# Shaping a nanobody against a DUF1330 protein

The surface this nanobody covers is mostly the face of a helix, together with neighboring strands and a short loop. It belongs to a DUF1330 domain-containing protein from Alphaproteobacteria. Every structure and binding change described here is a computational prediction, not an experimental observation.

The target sequence is: MSVNLENHVALEKLMACYGDGSDGTAPTPEVWAHIFERDDTAPLTLINFFKLRDIAAYPAPKDAPAPALSGQEAFNRYAAVSMPTMQSVGGRFLHMGPFEGMFCGSKEAWDLIVVGAYPNTKALISLVSNEDYISAYKHRRAACEKQKVYLSGLIS

The starting nanobody is: DVQLVESGGGLVQAGGSLRLSCAASGFTSENDVMYWGRQAPGKGREWVSGIDGGGTITAYASSVKGRFTISRDNAKNTLYLQMNNLKPEDTALYYCVKMDFLSALSRSSSGPFIYWGQGTQVTVSS

This is the structural model for those sequences.
């Protein structure tokens, strides 16, 4: 992994905000490094699969609402922030809809598929570096039993 | 069944204020995320501000942050947008929007789960 000084500082900040990705809720350091090494003008797409909890689970007790939220209610708290923030960085949603099962391949079970497009890598970095977005991410963590997010380039 | 009716638009001079209202019916607003969107002449629709069902979590597009305030009154099923320090670039048709993420978990993927009202025109003169 090759990272210049500016990217090293940015990577450390993102790791402090999101963790090291070992629990599957955020990128690993290697994935962050790949993102920083991309052409920062190149468009990209994130394809998100979410499995929601019945009852949201906040790791820090101070963050847990009373009474407890459903996973869906917690996800909506995240969505109330992420939708305007996504638009403010030039992103757009290509798809939002329920998971209806595998068309082919090994069985997987999800609840929701969301596809977000970004005009460039800089837009994605701006989103994940936004303080309102960072603060709201706890609701996505609390809402999701598991998640899988694919990073893809644009197909013209 | 779902109805979203906006009001409060009009002509205002730059630097002025307007308060938009959206009367909602056909659902219980306290459980749904609601949004204001707008469409400027010759442009696509854009999200402006969002608010959660309880009215606790709000978010704003950078272009309006600090000038616009979203709020809701769940007893009246009404969504508000207080717009201060208006600029000519705020000229747009403003839509009340309901995003039904919760229903997405129980439906087929047949199109968007977004409801838009008819809109109310805001025109800001220089």
């Amino acid at each position: 992994m090759s990272v210049n000084l500016e990217n090293h500082v940015a990577l450390e900040k993102l790791m402090a905000c999101y963790g090291d990705g070992s629990d599957g809720t955020a990128p690993t350091p290697e994935v962050w490094a790949h993102i920083f090494e991309r052409d920062d003008t190149a468009p990209l797409t994130l394809i998100n699969f979410f499995k929601l909890r019945d009852i949201a689970a906040y790791p820090a007790p101070k963050d847990a609402p009373a009474p407890a939220l459903s996973g869906q209610e917690a996800f909506n708290r995240y969505a109330a922030v992420s939708m305007p923030t996504m638009q403010s960085v030039g992103g757009r949603f290509l798809h939002m809809g329920p998971f209806e099962g595998m068309f082919c391949g090994s069985k997987e079970a999800w609840d929701l598929i969301v596809v977000g497009a970004y005009p460039n890598t800089k837009a994605l970095i701006s989103l994940v570096s936004n303080e309102d977005y960072i603060s709201a991410y706890k609701h996505r963590r609390a809402a999701c039993e598991k998640q899988k997010v694919y990073l893809s380039g644009l197909i013209s | 069944d779902v109805q979203l009716v906006e009001s409060g638009g009009g002509l205002v001079q730059a630097g002025g204020s307007l308060r938009l209202s959206c009367a909602a019916s056909g659902f219980t607003s306290e459980n749904d995320v609601m949004y204001w969107g707008r469409q400027a002449p010759g442009k696509g629709r854009e999200w402006v501000s969002g608010i959660d069902g309880g009215g606790t979590i709000t978010a704003y597009a950078s272009s309006v942050k600090g000038r616009f305030t979203i709020s809701r009154d769940n007893a009246k099923n009404t969504l508000y947008l207080q717009m201060n320090n208006l600029k000519p670039e705020d000229t747009a048709l403003y839509y009340c929007v309901k995003m039904d993420f919760l229903s997405a978990l129980s439906r087929s993927s047949s199109g968007p789960f977004i409801y838009w009202g008819q809109g109310t025109q805001v025109t800001v003169s220089s």

Residues are numbered sequentially along each chain, not by an antibody scheme. Each candidate carries one or two substitutions in the binder and is compared with its parent, the best design up to that point.

## CDR3 between helix and strands

What does Phe101→Leu do to a CDR3 position whose ring rests against the target's Ala79, Met83 and Met96? Predicted binding is essentially unchanged, and the parent stays. The leucine finds different partners on the target, Phe75 and Leu112, which suggests that this hydrophobic patch can accommodate more than one nonpolar shape.

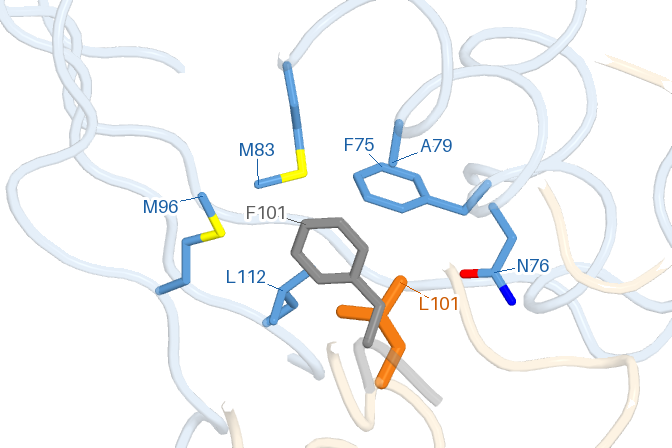
Phe101→Leu, with the old side chain in gray, the new one in orange and target residues, including Phe75, Met83 and Leu112, in blue. Dashes in these pictures mark polar contacts in a single prediction; some don't hold up in repeat predictions, and the text doesn't count them.

What about Ala104→Leu with Ser109→Gly, where the alanine just brushes the target's Pro98 and Leu112 and the serine has no lasting contact? Predicted binding is improved, so this candidate becomes the parent. Neither new CDR3 residue holds a consistent contact here, although the binder's Ser62 gains a backbone hydrogen bond to the target's Ser88. A change in the loop's shape may be responsible, but neither substitution can be credited alone.

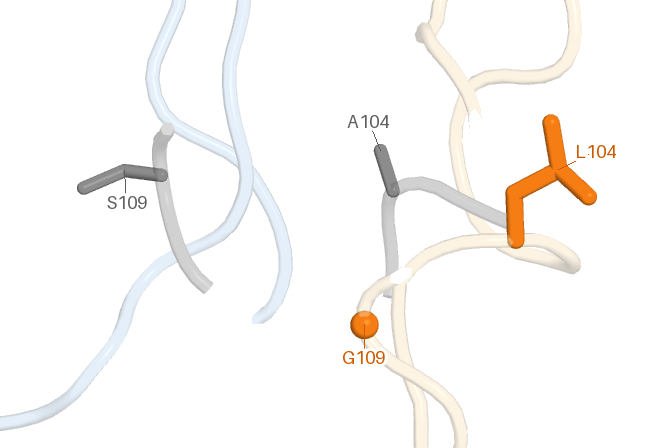
Ala104→Leu and Ser109→Gly, with the old binder laid onto the new pose and no target residue near enough to draw.

## The helix face and its borders

How does Ala59→Pro fare in CDR2, where the alanine sits against the target's Val81? It greatly reduces predicted binding, and the nanobody can no longer be placed reliably on the target. Proline restricts the backbone and removes an amide hydrogen, so it may distort this stretch of the binder.

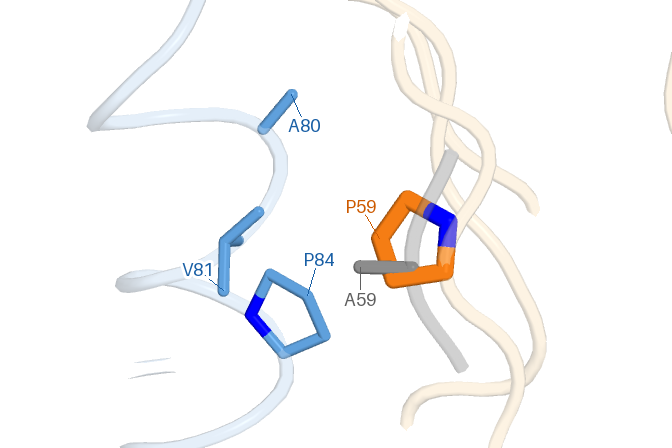
Ala59→Pro beside the target's Ala80, Val81 and Pro84.

What follows from Val33→Arg in CDR1 together with Ile51→Ala in CDR2? The valine lies against the target's Asn76 and Ala80, and the isoleucine only grazes Ala80. Predicted binding is sharply reduced, with no dependable arrangement of the complex. A long, charged arginine may not fit so close to the helix, and shrinking the isoleucine could leave a cavity within the binder.

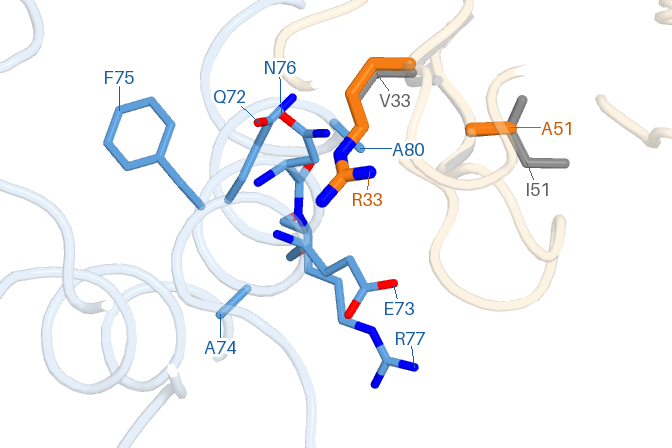
Val33→Arg and Ile51→Ala laid onto the parent's pose, near the target's Asn76, Arg77 and Ala80.

How does CDR1 take Asn31→Tyr? The asparagine touches and hydrogen bonds to the target's Glu73, and also makes a backbone hydrogen bond to its Asn76. Here predicted binding is greatly reduced, and the binder's position becomes uncertain. A plausible reading is that the aromatic ring is too bulky for this polar edge.

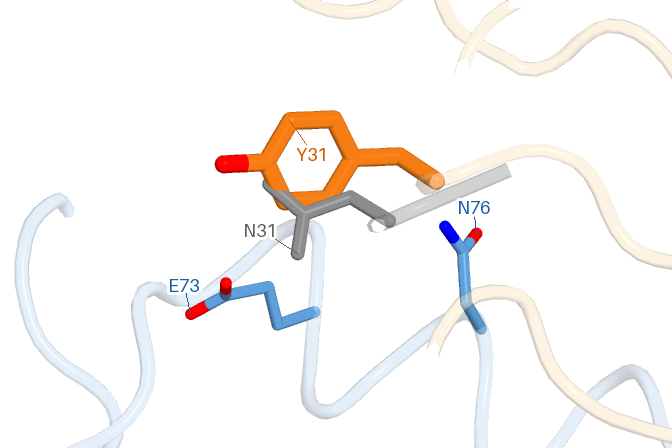
Asn31→Tyr with the target's Glu73 and Asn76.

What happens with Gly50→Leu in CDR2 plus Phe113→Met in CDR3? The glycine lies just within reach of the target's Ala80 and Pro84, while the phenylalanine leans on its Met96. The result is a large reduction in predicted binding, without a trustworthy model of the contacts. Leucine may crowd the helix where glycine leaves room, though losing the aromatic ring could also contribute.

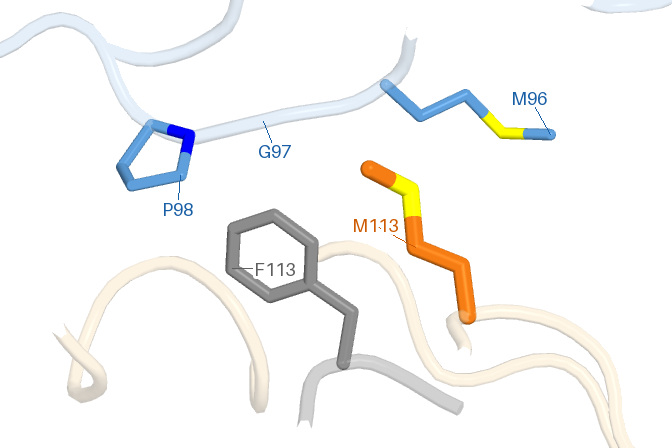
Phe113→Met next to the target's Met96, Gly97 and Pro98.

Does Ile114→Thr matter, at a CDR3 position that lightly touches the target's Met96? Predicted binding is reduced, and the parent is again retained. Threonine keeps the same faint contact. Elsewhere, the binder's Val33 and Thr56 pick up the target's Ala79 and Arg77, respectively, but the binder's Trp47 loses the target's Met83 and its Ser62 loses the hydrogen bond to Ser88 on the target. The isoleucine may therefore act indirectly, supporting the way the binder sits.

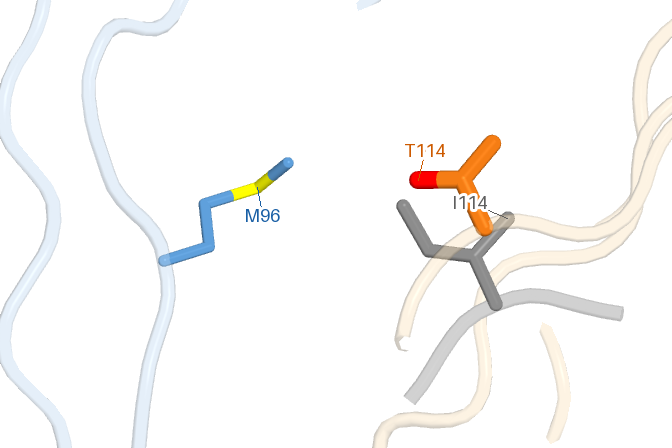
Ile114→Thr near the target's Met96.

## Around the target's Arg77 and Leu52

What comes of Ile57→Val, which trims a CDR2 side chain lying against the target's Arg77? This improves predicted binding, and the valine is carried forward. It still meets Arg77, and the binder's neighboring Thr56 now does too. The smaller side chain may let CDR2 settle more closely around the arginine, although the Thr56 contact also appears in the previous candidate and so is no guarantee of a gain.

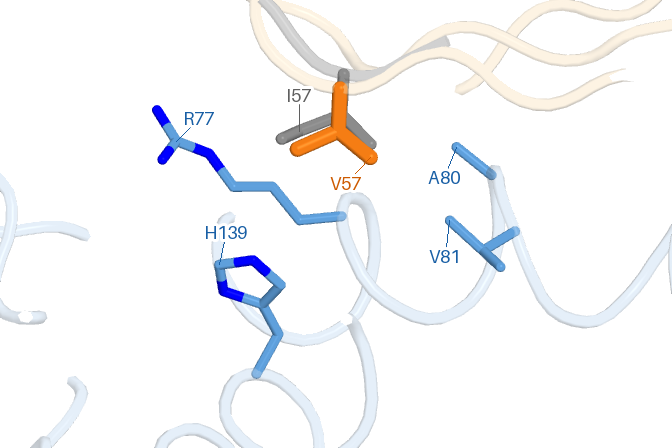
Ile57→Val with the target's Arg77, Ala80, Val81 and His139.

And Leu105→Met, where the CDR3 leucine nestles among the target's Leu52, Gln72 and Asp111? Predicted binding is about the same, so leucine stays. Methionine keeps only the Asp111 contact, and the binder's Phe101 loses touch with the target's Asn76. The site seems to tolerate another hydrophobic side chain of similar size, even with looser packing.

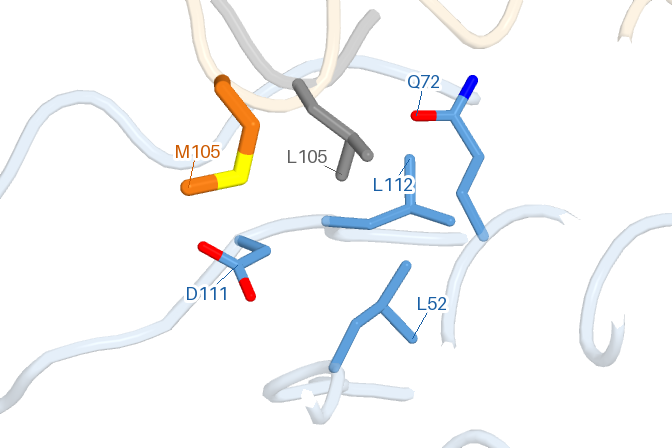
Leu105→Met among the target's Leu52, Gln72, Asp111 and Leu112.

What is the effect of pairing Asn31→Glu in CDR1 with Thr56→Ser in CDR2? In this parent, the asparagine makes a backbone hydrogen bond to the target's Asn76, and the threonine both touches and hydrogen bonds to the target's Arg77. The pair leaves predicted binding effectively unchanged and is not kept. Glutamate lies against the target's Glu73 despite their like charges, while serine only skims Arg77. Both changes look unfavorable, so the contacts do not explain the tolerance.

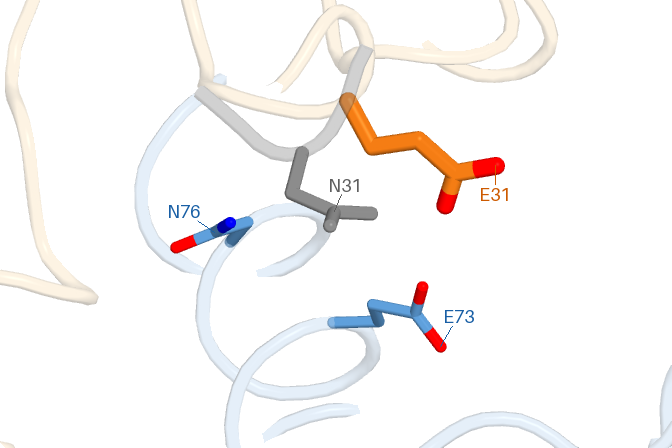
Asn31→Glu beside the target's Glu73 and Asn76.

How do Asp52→Lys in CDR2 and Leu105→Lys in CDR3 play out together? The aspartate forms a salt bridge with the target's Arg77, and the leucine contacts the target's Leu52, Gln72 and Asp111. Predicted binding is strongly reduced, and no convincing bound arrangement emerges. Putting a positive charge opposite Arg77 is a likely cause, though a charge at the partly nonpolar site of position 105 may also be costly.

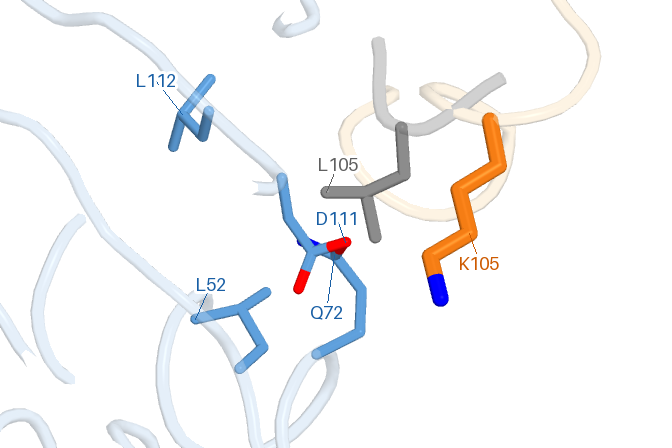
Leu105→Lys with the target's Leu52, Gln72, Asp111 and Leu112.

What about Tyr35→Arg in CDR1 with Val57→Pro in CDR2? The tyrosine hydrogen bonds to the backbone of the target's Ala79 and covers its Ala80, Met83 and Pro84, while the valine touches its Arg77. Predicted binding is much reduced, leaving the complex too uncertain to read contacts from. Arginine probably suits that nonpolar stretch of helix poorly, and proline may bend CDR2, but their effects cannot be separated.

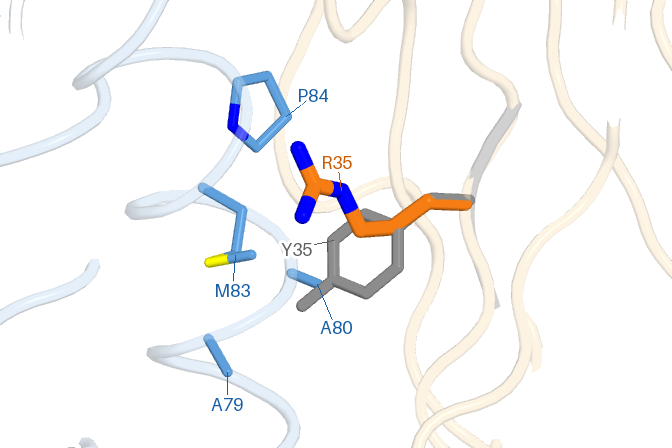
Tyr35→Arg laid onto the parent's pose, with the target's Ala79, Ala80, Met83 and Pro84.

What does Thr56→Gly do on its own, given that the threonine rests on the target's Arg77 and hydrogen bonds to it? It reduces predicted binding by a wide margin. Glycine makes no persistent contact, and the binder's Leu102 also parts from the target's Gln72. Since serine is tolerated in the earlier pair with only a faint contact, the hydrogen bond alone is an unlikely explanation. Glycine may instead make CDR2 too flexible.

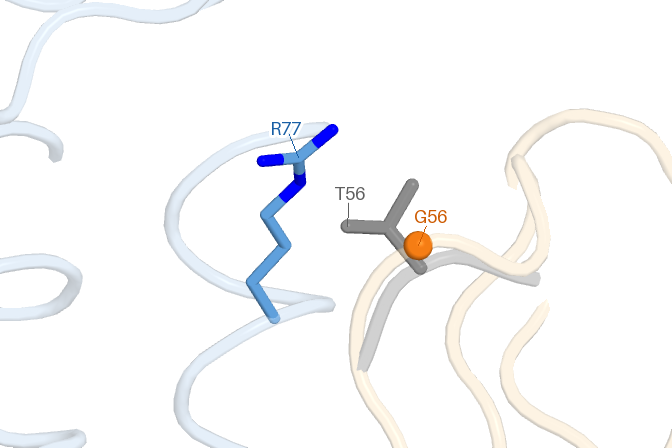
Thr56→Gly next to the target's Arg77.

## The loops around the target's Gln72

How does CDR3 respond to Phe101→Gln with Phe113→Leu? In this parent, the first ring contacts the target's Gln72, Phe75, Asn76 and Ala79, and the second just reaches its Met96. Predicted binding is greatly reduced. Glutamine holds no stable contact, whereas leucine keeps the light touch on Met96. Because leucine is tolerated at position 101, the loss of hydrophobic character there is a reasonable suspect, though both candidates that replace Phe113 also fare badly.

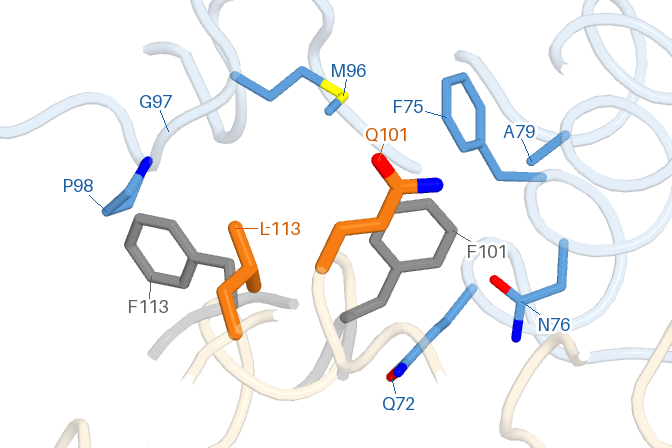
Phe101→Gln and Phe113→Leu with target residues including Gln72, Phe75, Ala79 and Met96.

What happens when Ser103→Arg accompanies Leu105→Ile in CDR3? The serine has no regular partner on the target, while the leucine meets the target's Leu52, Gln72 and Asp111. Predicted binding is improved, and both substitutions enter the parent. Arginine has no regular partner either, and isoleucine keeps Leu52 and Gln72 but not Asp111.

Elsewhere, the binder's Asp32 gains hydrogen bonds to the target's Gln72 and Asn76, and the binder's Arg107 gains one to the backbone of the target's Phe99. The binder's Asn31 and Phe101 give up their links to Asn76. The pair may work by repositioning the loops, though which substitution matters more is unknown.

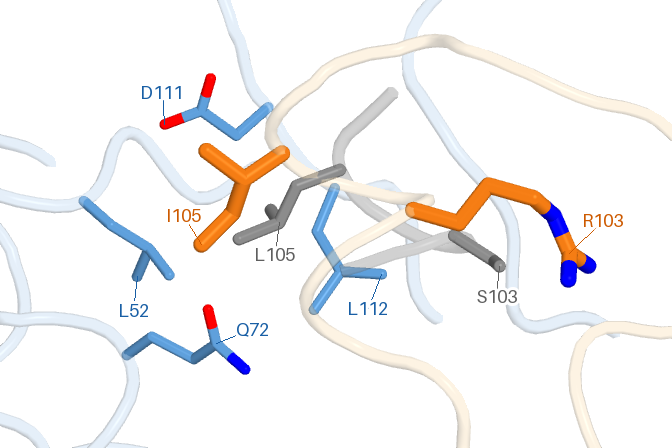
Leu105→Ile and Ser103→Arg with the target's Leu52, Gln72, Asp111 and Leu112.

What results from Ser29→Asp in CDR1 and Ile51→Leu in CDR2, where the old residues only graze the target's Gln72 and Ala80, respectively? Predicted binding is sharply reduced, and the parent stands. The aspartate has no lasting contact, while leucine still brushes Ala80. The binder's Asp32 loses its hydrogen bonds to Gln72 and Asn76, and its Tyr35 loses packing against the target's Ala79.

In exchange, the binder's Asn31 and Phe101 return to Asn76, and its Arg45 makes a backbone hydrogen bond to the target's Gln87. Either substitution could be shifting CDR1 out of a favorable arrangement.

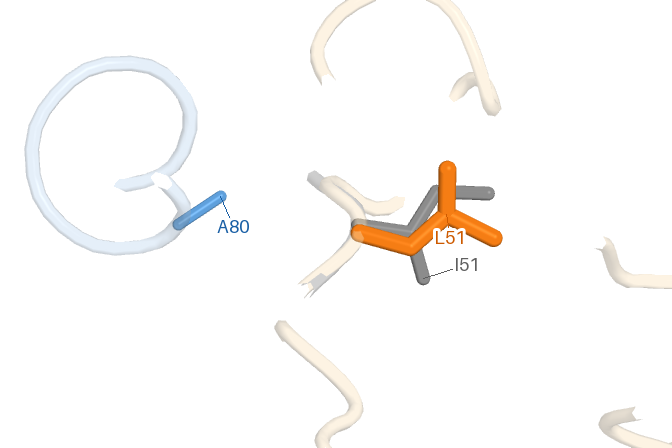
Ile51→Leu near the target's Ala80.

## The interface as a whole

The best design carries Ile57→Val, Ser103→Arg, Ala104→Leu, Leu105→Ile and Ser109→Gly. Its predicted binding is greatly improved over the start, and its interface is modelled with confidence.

Its sequence is: DVQLVESGGGLVQAGGSLRLSCAASGFTSENDVMYWGRQAPGKGREWVSGIDGGGTVTAYASSVKGRFTISRDNAKNTLYLQMNNLKPEDTALYYCVKMDFLRLISRSGSGPFIYWGQGTQVTVSS

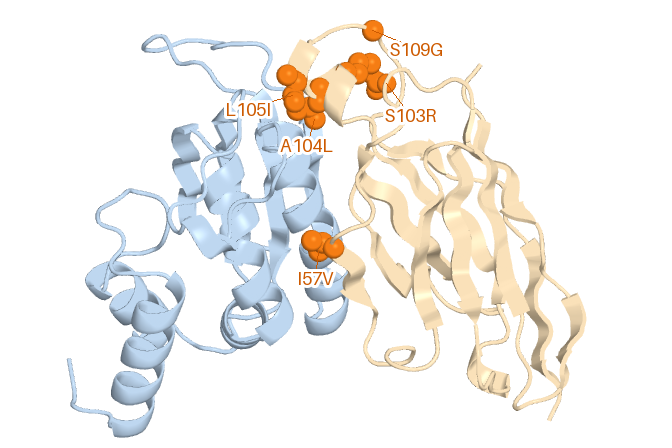
The whole final complex, with the target in pale blue, the binder in pale orange and side chains that differ from the start as orange spheres.

The predictions favor a binder that fits closely along the target's helix. The binder's compact Val33 and Ala59 meet the target's Ala80 and Val81, while its Tyr35, Trp47 and Met99 gather around the target's Met83. The target's Arg77 is best served by an acidic residue at binder position 52, a small hydroxyl side chain at 56 and valine at 57. Polar links complete this face, from the binder's Asp32 to the target's Gln72 and Asn76, and from the binder's Lys65 to the target's Asp132.

In CDR3, the predictions favor hydrophobic side chains: phenylalanine or leucine at 101, and isoleucine, leucine or methionine at 105. In the final model, the binder's Leu104 reaches the target's Gly97, Pro98 and Leu112, its Phe113 rests on the target's Met96, and its Arg107 engages the target's loop at Phe99 and Glu100.

The clearest things to avoid in the binder are tyrosine at 31, glycine at 56, proline at 59 and threonine at 114, each of which reduces predicted binding on its own. Paired substitutions argue more tentatively against positive charges at 33, 35 and 52, bulk at 50, a polar residue at 101, and replacing Ile51 or Phe113.